Shaping a minibinder for a fungal epimerase/dehydratase

The target is an NAD-dependent epimerase/dehydratase domain-containing protein from Dothideomycetes fungi. The site mixes helices and loops, with hydrophobic, proline-rich and acidic patches. The structures here are predicted, and every binding outcome is computed from them rather than measured.

Target sequence: MAASDVLLLTGGTGFVGFATLKYALQKGYHVRAAVRSQAKADALHKNPVLASFADRLTTIVVPDILASNAYDEAVNGAKYIVHVASPIPQGDAMANAAVEGNTTDVEALLVKPAVQGTLNILKSAKEHLSVKRIVITSSMVTVPSFGVLAGSETTDKVYGPDDRADEISPPCPVEIVAYVQAKIAALNAGDKWAKENKPVFDVITIYPSVVGGRHDNATSVADLLATTNAAFLAVVRGQEAVETSRPHIMAVIDVDDAAEAHIESLREDVEGGQAFLLTNRGGDLAWNDAKAIVNKHFSEAVEDGRLPNNGVSEPKWWITTDGEKTEKTFGKLKSFEETIVGIVEQYLELLTKETK

Starting binder, 89 residues: MLFYNKNPELRKLLQIYGLFLELEKLKVKKEDGNEEKMKKIIEKIEKLMPGHKAVLENIKEDGEDYTALKIYDKKTGKEVIELKRPIKN

Each candidate is compared with the template, the best design so far. Swaps are always in the binder.

What does changing asparagine 5 to serine and glutamine 15 to methionine do to binding? Loop residue Asn5 has no stable partner, while Gln15, in the first helix, hydrogen-bonds to the target's Gly151 and Ser152. The pair strengthens predicted binding and gives the new template. The binder shifts, and Ser5 grazes the target's Glu243 and Thr244. Met15 lies against Gly151 and Ser152, keeping its backbone hydrogen bond to the latter. Nonpolar packing may suit this spot, though neither swap is tested alone.

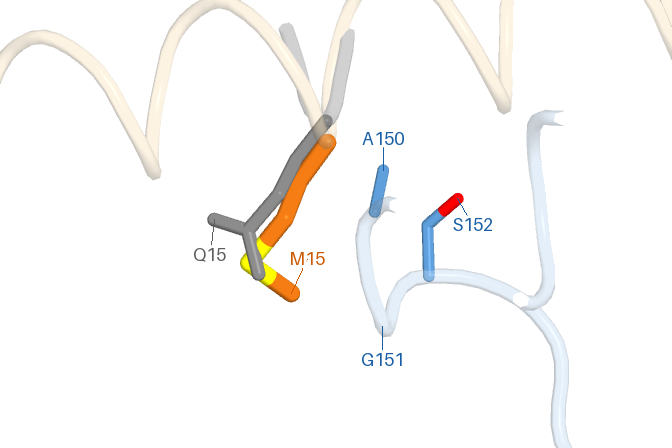
Glutamine 15 to methionine beside target Ala150, Gly151 and Ser152, with the old side chain gray, the new one orange and target residues blue. These views use one predicted model apiece and draw its polar contacts as dashes; the discussion ignores those that don't recur across predictions.

Is binding diminished with lysine 6 to arginine and methionine 15 to histidine? Lys6, in the opening loop, forms a salt bridge with the target's Glu243, and Met15 covers Gly151 and Ser152. Yes, predicted binding is greatly diminished. No reliable placement emerges. Arginine preserves the charge, so the rigid histidine ring is the likelier culprit, but that is an inference.

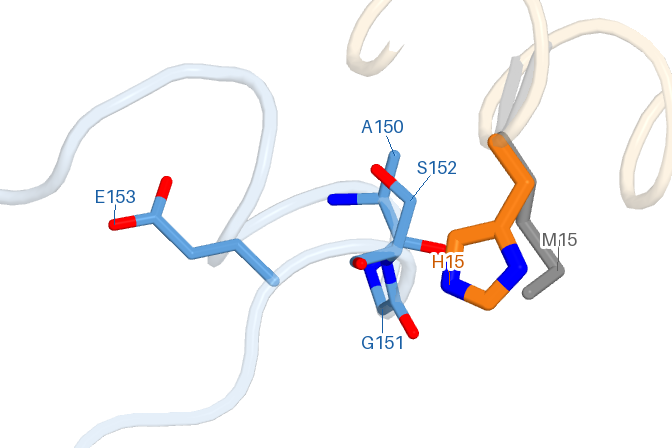
Methionine 15 to histidine, overlaid on the earlier pose near target Ala150, Gly151, Ser152 and Glu153.

What is the verdict on arginine 11 to valine? This first-helix arginine rests against the target's Pro247 and Trp317 and pairs with Glu314. The swap is predicted to be highly detrimental, leaving no convincing bound arrangement. Short, uncharged valine probably cannot replace arginine's reach or its polar interactions.

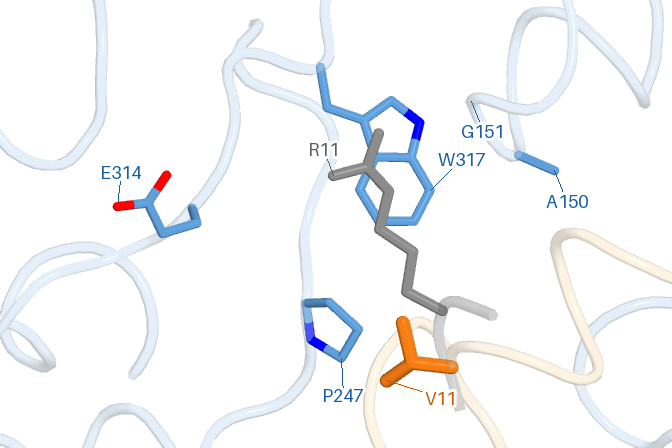
Arginine 11 to valine amid target Ala150, Gly151, Pro247, Glu314 and Trp317.

Can phenylalanine 3 to histidine with leucine 10 to tryptophan be regarded as beneficial? Loop residue Phe3 makes no lasting contact, while helical Leu10 touches the target's Ile176 and Pro247. No, the pair is detrimental to modelled binding. His3 finds no partner, Trp10 keeps only Pro247, and the shifted binder loses hydrogen bonds from its Asn7 to the target's Val242 and Glu243. Tryptophan may be too bulky here.

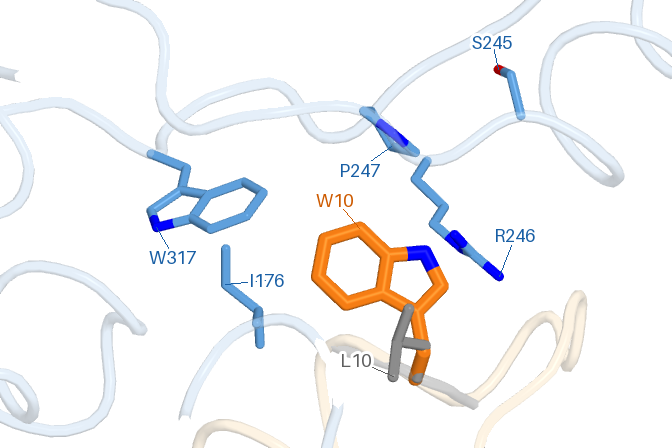
Leucine 10 to tryptophan near target Ile176, Ser245, Arg246, Pro247 and Trp317.

If proline 86 to leucine were the only difference from the template, would binding remain the same? Pro86, in the third strand, sits against the target's Pro171. No, it is expected to increase, and this candidate becomes the template. Leu86 lies against the target's Pro170 and forms a backbone-to-backbone hydrogen bond with it. Leucine has the amide hydrogen that proline lacks, which plausibly explains the gain. The binder also moves, trading its Asn7 contacts for hydrophobic ones through its first three residues.

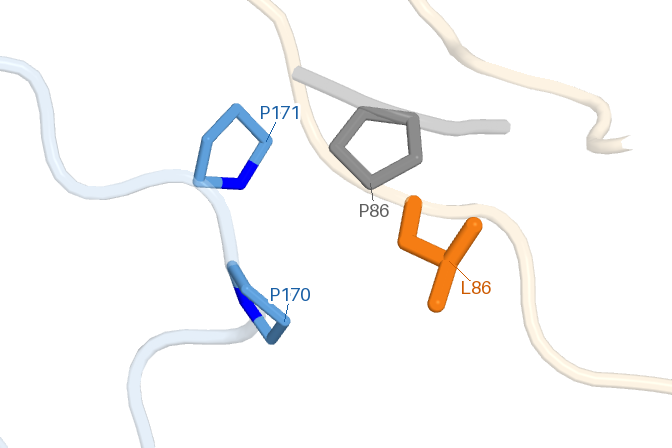
Proline 86 to leucine beside target Pro170 and Pro171.

Would leucine 19 to threonine make this binder worse or better? Leu19, in the first helix, leans on the target's Ser152. Neither, by prediction, so the template stays. Thr19 only brushes Ser152, and the binder's opening residues change partners as it shifts. This contact seems to contribute little.

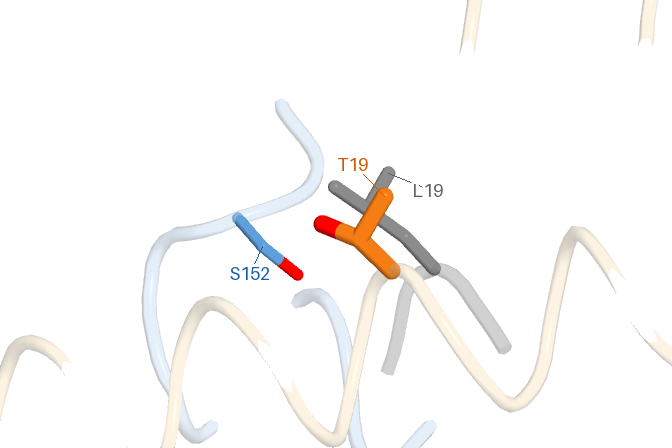
Leucine 19 to threonine next to target Ser152.

What do leucine 2 to valine, leucine 83 to isoleucine and lysine 84 to glutamine do to binding? Loop residue Leu2 touches the target's Met140, Val210 and Ile249, while Leu83 and Lys84, in the third strand, cover its Pro173 and Pro171 respectively. They sharply weaken predicted binding. The binder moves, Val2 merely skims the target's Asp92, Ile83 loses contact, and Gln84 scarcely reaches Pro171. Loosening two regions at once probably explains the drop, but the blame cannot be divided.

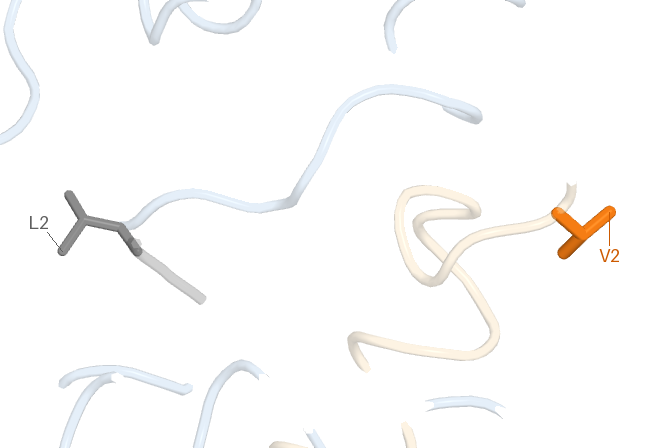
Leucine 2 to valine, with the old binder overlaid on the new pose and no target residue close enough to draw.

Is binding diminished with tyrosine 4 to lysine, leucine 10 to methionine and methionine 15 to isoleucine? Loop residue Tyr4 grazes the target's Arg246, Pro247 and His248, Leu10 now touches Val174, and Met15 covers Gly151 and Ser152. No, modelled binding is undiminished, though no better, and the template stands. Lys4 has no partner, Met10 reaches the target's Val174 and Pro247, and Ile15 retains Ser152. Both helix positions appear to tolerate other medium-sized nonpolar side chains.

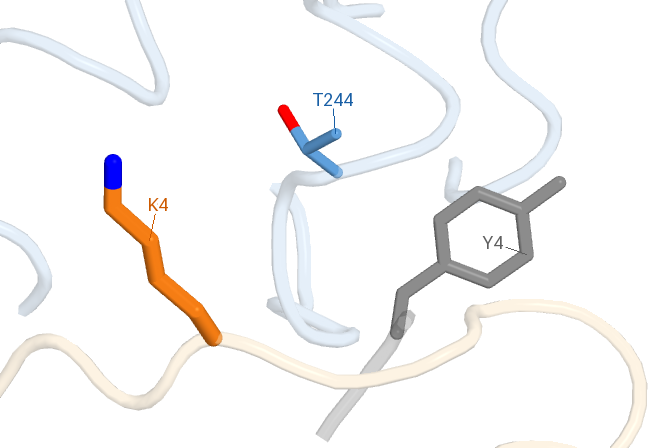
Tyrosine 4 to lysine near target Thr244, with the old binder overlaid on the new pose.

What is the verdict on methionine 1 to alanine, leucine 83 to lysine and lysine 84 to glutamate? Met1, at the chain's tip, touches the target's Tyr179, and the strand pair covers Pro173 and Pro171. The prediction is detrimental. In a shifted pose, Ala1 and Glu84 lose contact, and Lys83 just brushes the target's Thr103. Uncovering the prolines may again be costly, though no swap is isolated.

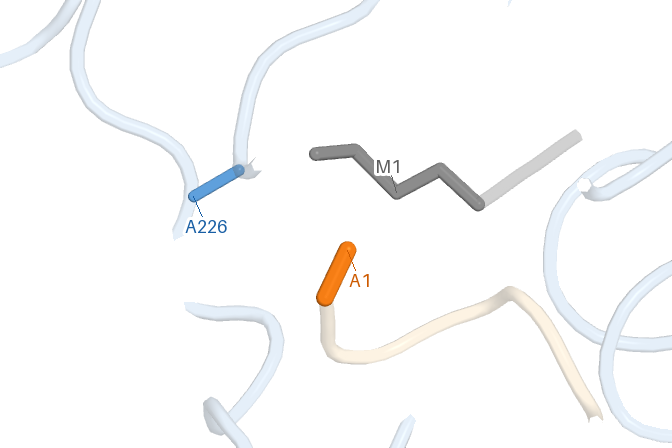
Methionine 1 to alanine near target Ala226, with the old binder overlaid on the new pose.

Can tyrosine 4 to aspartate with leucine 14 to arginine be regarded as beneficial? Tyr4 lightly touches the target around Pro247, while helical Leu14 nestles against its Phe146 and Ile176. No, the pair is severely detrimental in the prediction, which yields no dependable pose. Forcing a charge into Leu14's hydrophobic seat is the likely cause, although aspartate may contribute.

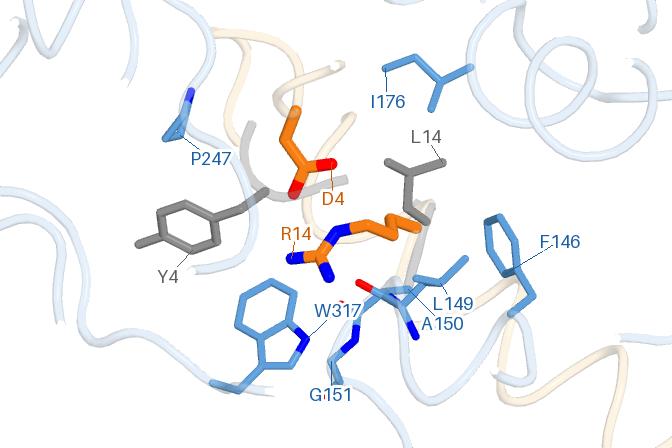
Tyrosine 4 to aspartate and leucine 14 to arginine, overlaid on the earlier pose near target Phe146, Ile176, Pro247 and Trp317.

If lysine 6 to arginine and arginine 85 to glutamine were the only differences, would binding remain the same? Lys6 now only skims the target's Glu243, and strand residue Arg85 brushes its loop from Glu167 to Pro171. No, predicted binding increases, and both swaps enter the template. Arg6 rests on the target's Thr244 and Gln85 on Ser169, perhaps a snugger fit at both ends. The binder shifts and sheds hydrophobic contacts from its first three residues, so these look dispensable. Arginine's acceptance here adds suspicion to the earlier histidine 15.

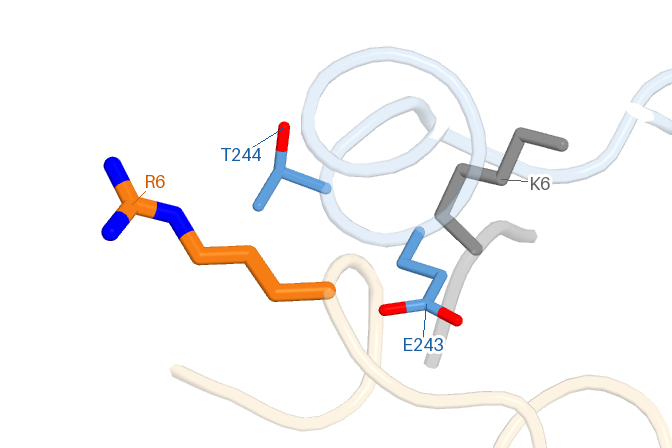
Lysine 6 to arginine beside target Glu243 and Thr244, with the old binder overlaid on the new pose.

Would leucine 13 to phenylalanine and glutamate 24 to alanine make this binder worse or better? Both sit in the first helix, where Leu13 grazes the target's Val174 and Glu24 has no steady partner. Expected binding is neither, and the template is kept. Phe13 settles against the target's Pro173 and Val174, while Ala24 stays clear. The contacts do not explain why this extra packing earns nothing.

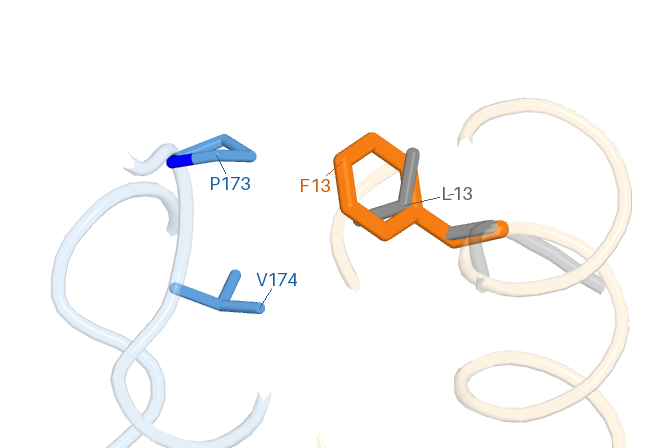
Leucine 13 to phenylalanine beside target Pro173 and Val174.

What do phenylalanine 3 to lysine, asparagine 7 to serine and aspartate 32 to asparagine do to binding? Phe3 brushes the target's Val99, Asn7 at the start of the first helix shares a backbone hydrogen bond with its Glu243, and loop residue Asp32 has no partner. They strengthen predicted binding and are carried forward. Ser7 keeps that bond, nestles against Glu243 and hydrogen-bonds to the backbone of the target's Ser245, while binder Arg6 gains a salt bridge to Glu240. Small serine may let the helix seat closer. Lys3 and Asn32 make no stable contact, but their added net positive charge could also help.

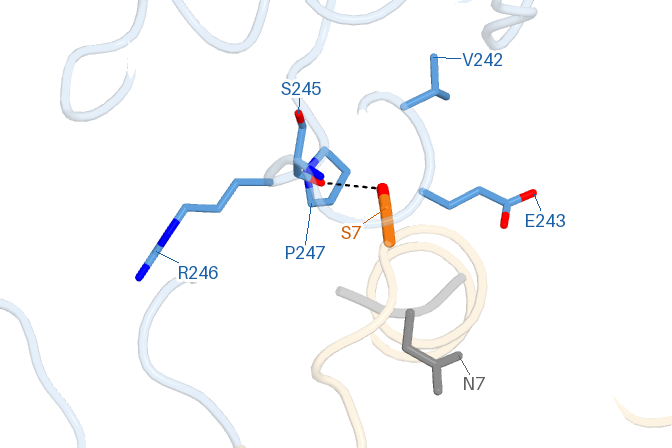
Asparagine 7 to serine among target Val242, Glu243, Ser245, Arg246 and Pro247.

Is binding diminished with lysine 84 to methionine? This strand lysine lies against the target's Pro171. Yes, computed binding is diminished, and the template stays. Met84 still touches Pro171, but binder Leu83 loses Pro173, and binder Tyr17 trades Phe146 and Ile168 for Val174. Lysine may help position these neighbors, though the contacts do not show how.

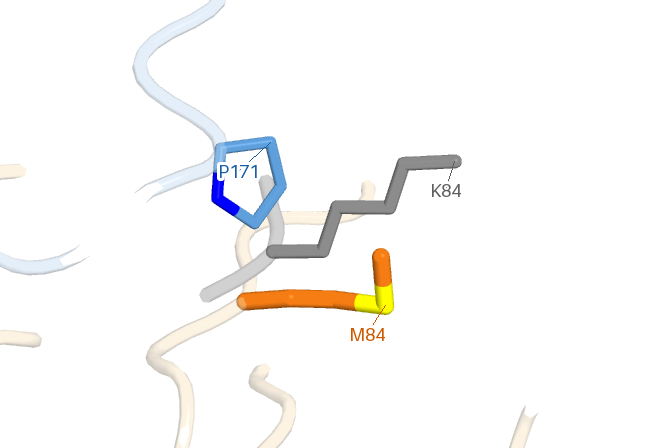
Lysine 84 to methionine beside target Pro171.

The best design overall is the template with Lys3, Ser5, Arg6, Ser7, Met15, Asn32, Gln85 and Leu86. It is predicted to bind far better than the start, with a confidently modelled interface.

Final binder: MLKYSRSPELRKLLMIYGLFLELEKLKVKKENGNEEKMKKIIEKIEKLMPGHKAVLENIKEDGEDYTALKIYDKKTGKEVIELKQLIKN

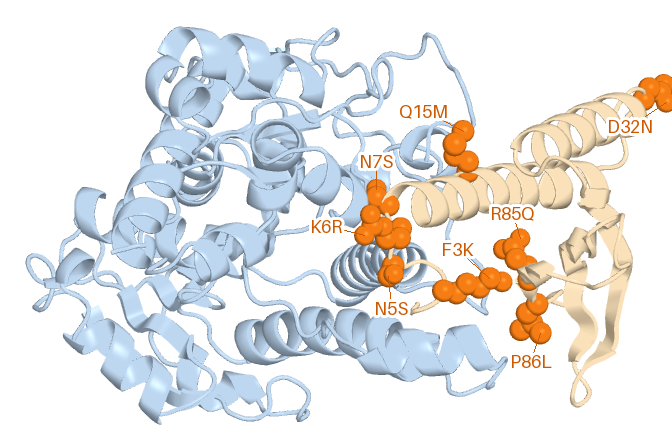
The final complex, with the target pale blue, the binder pale orange and side chains that differ from the start as orange spheres.

The predictions favor a helix presenting nonpolar side chains to the target's Phe146, Ile176 and nearby prolines, using binder Leu10, Leu14 and the unvaried Tyr17 and Leu21. They favor long, basic Arg11 against the target's Pro247 and Trp317, and methionine or isoleucine at binder position 15 over Ser152. At the edges, binder Arg6 and Lys25 meet target acids, and small Ser7 bonds to target backbone. Along the target's proline-rich loop, they favor binder Leu83, Lys84, Gln85 and a backbone hydrogen-bond donor such as leucine at 86. They argue against valine at binder position 11, methionine at 84 and proline at 86, and less certainly against tryptophan at 10, charge at 14, histidine at 15 and replacing Leu83.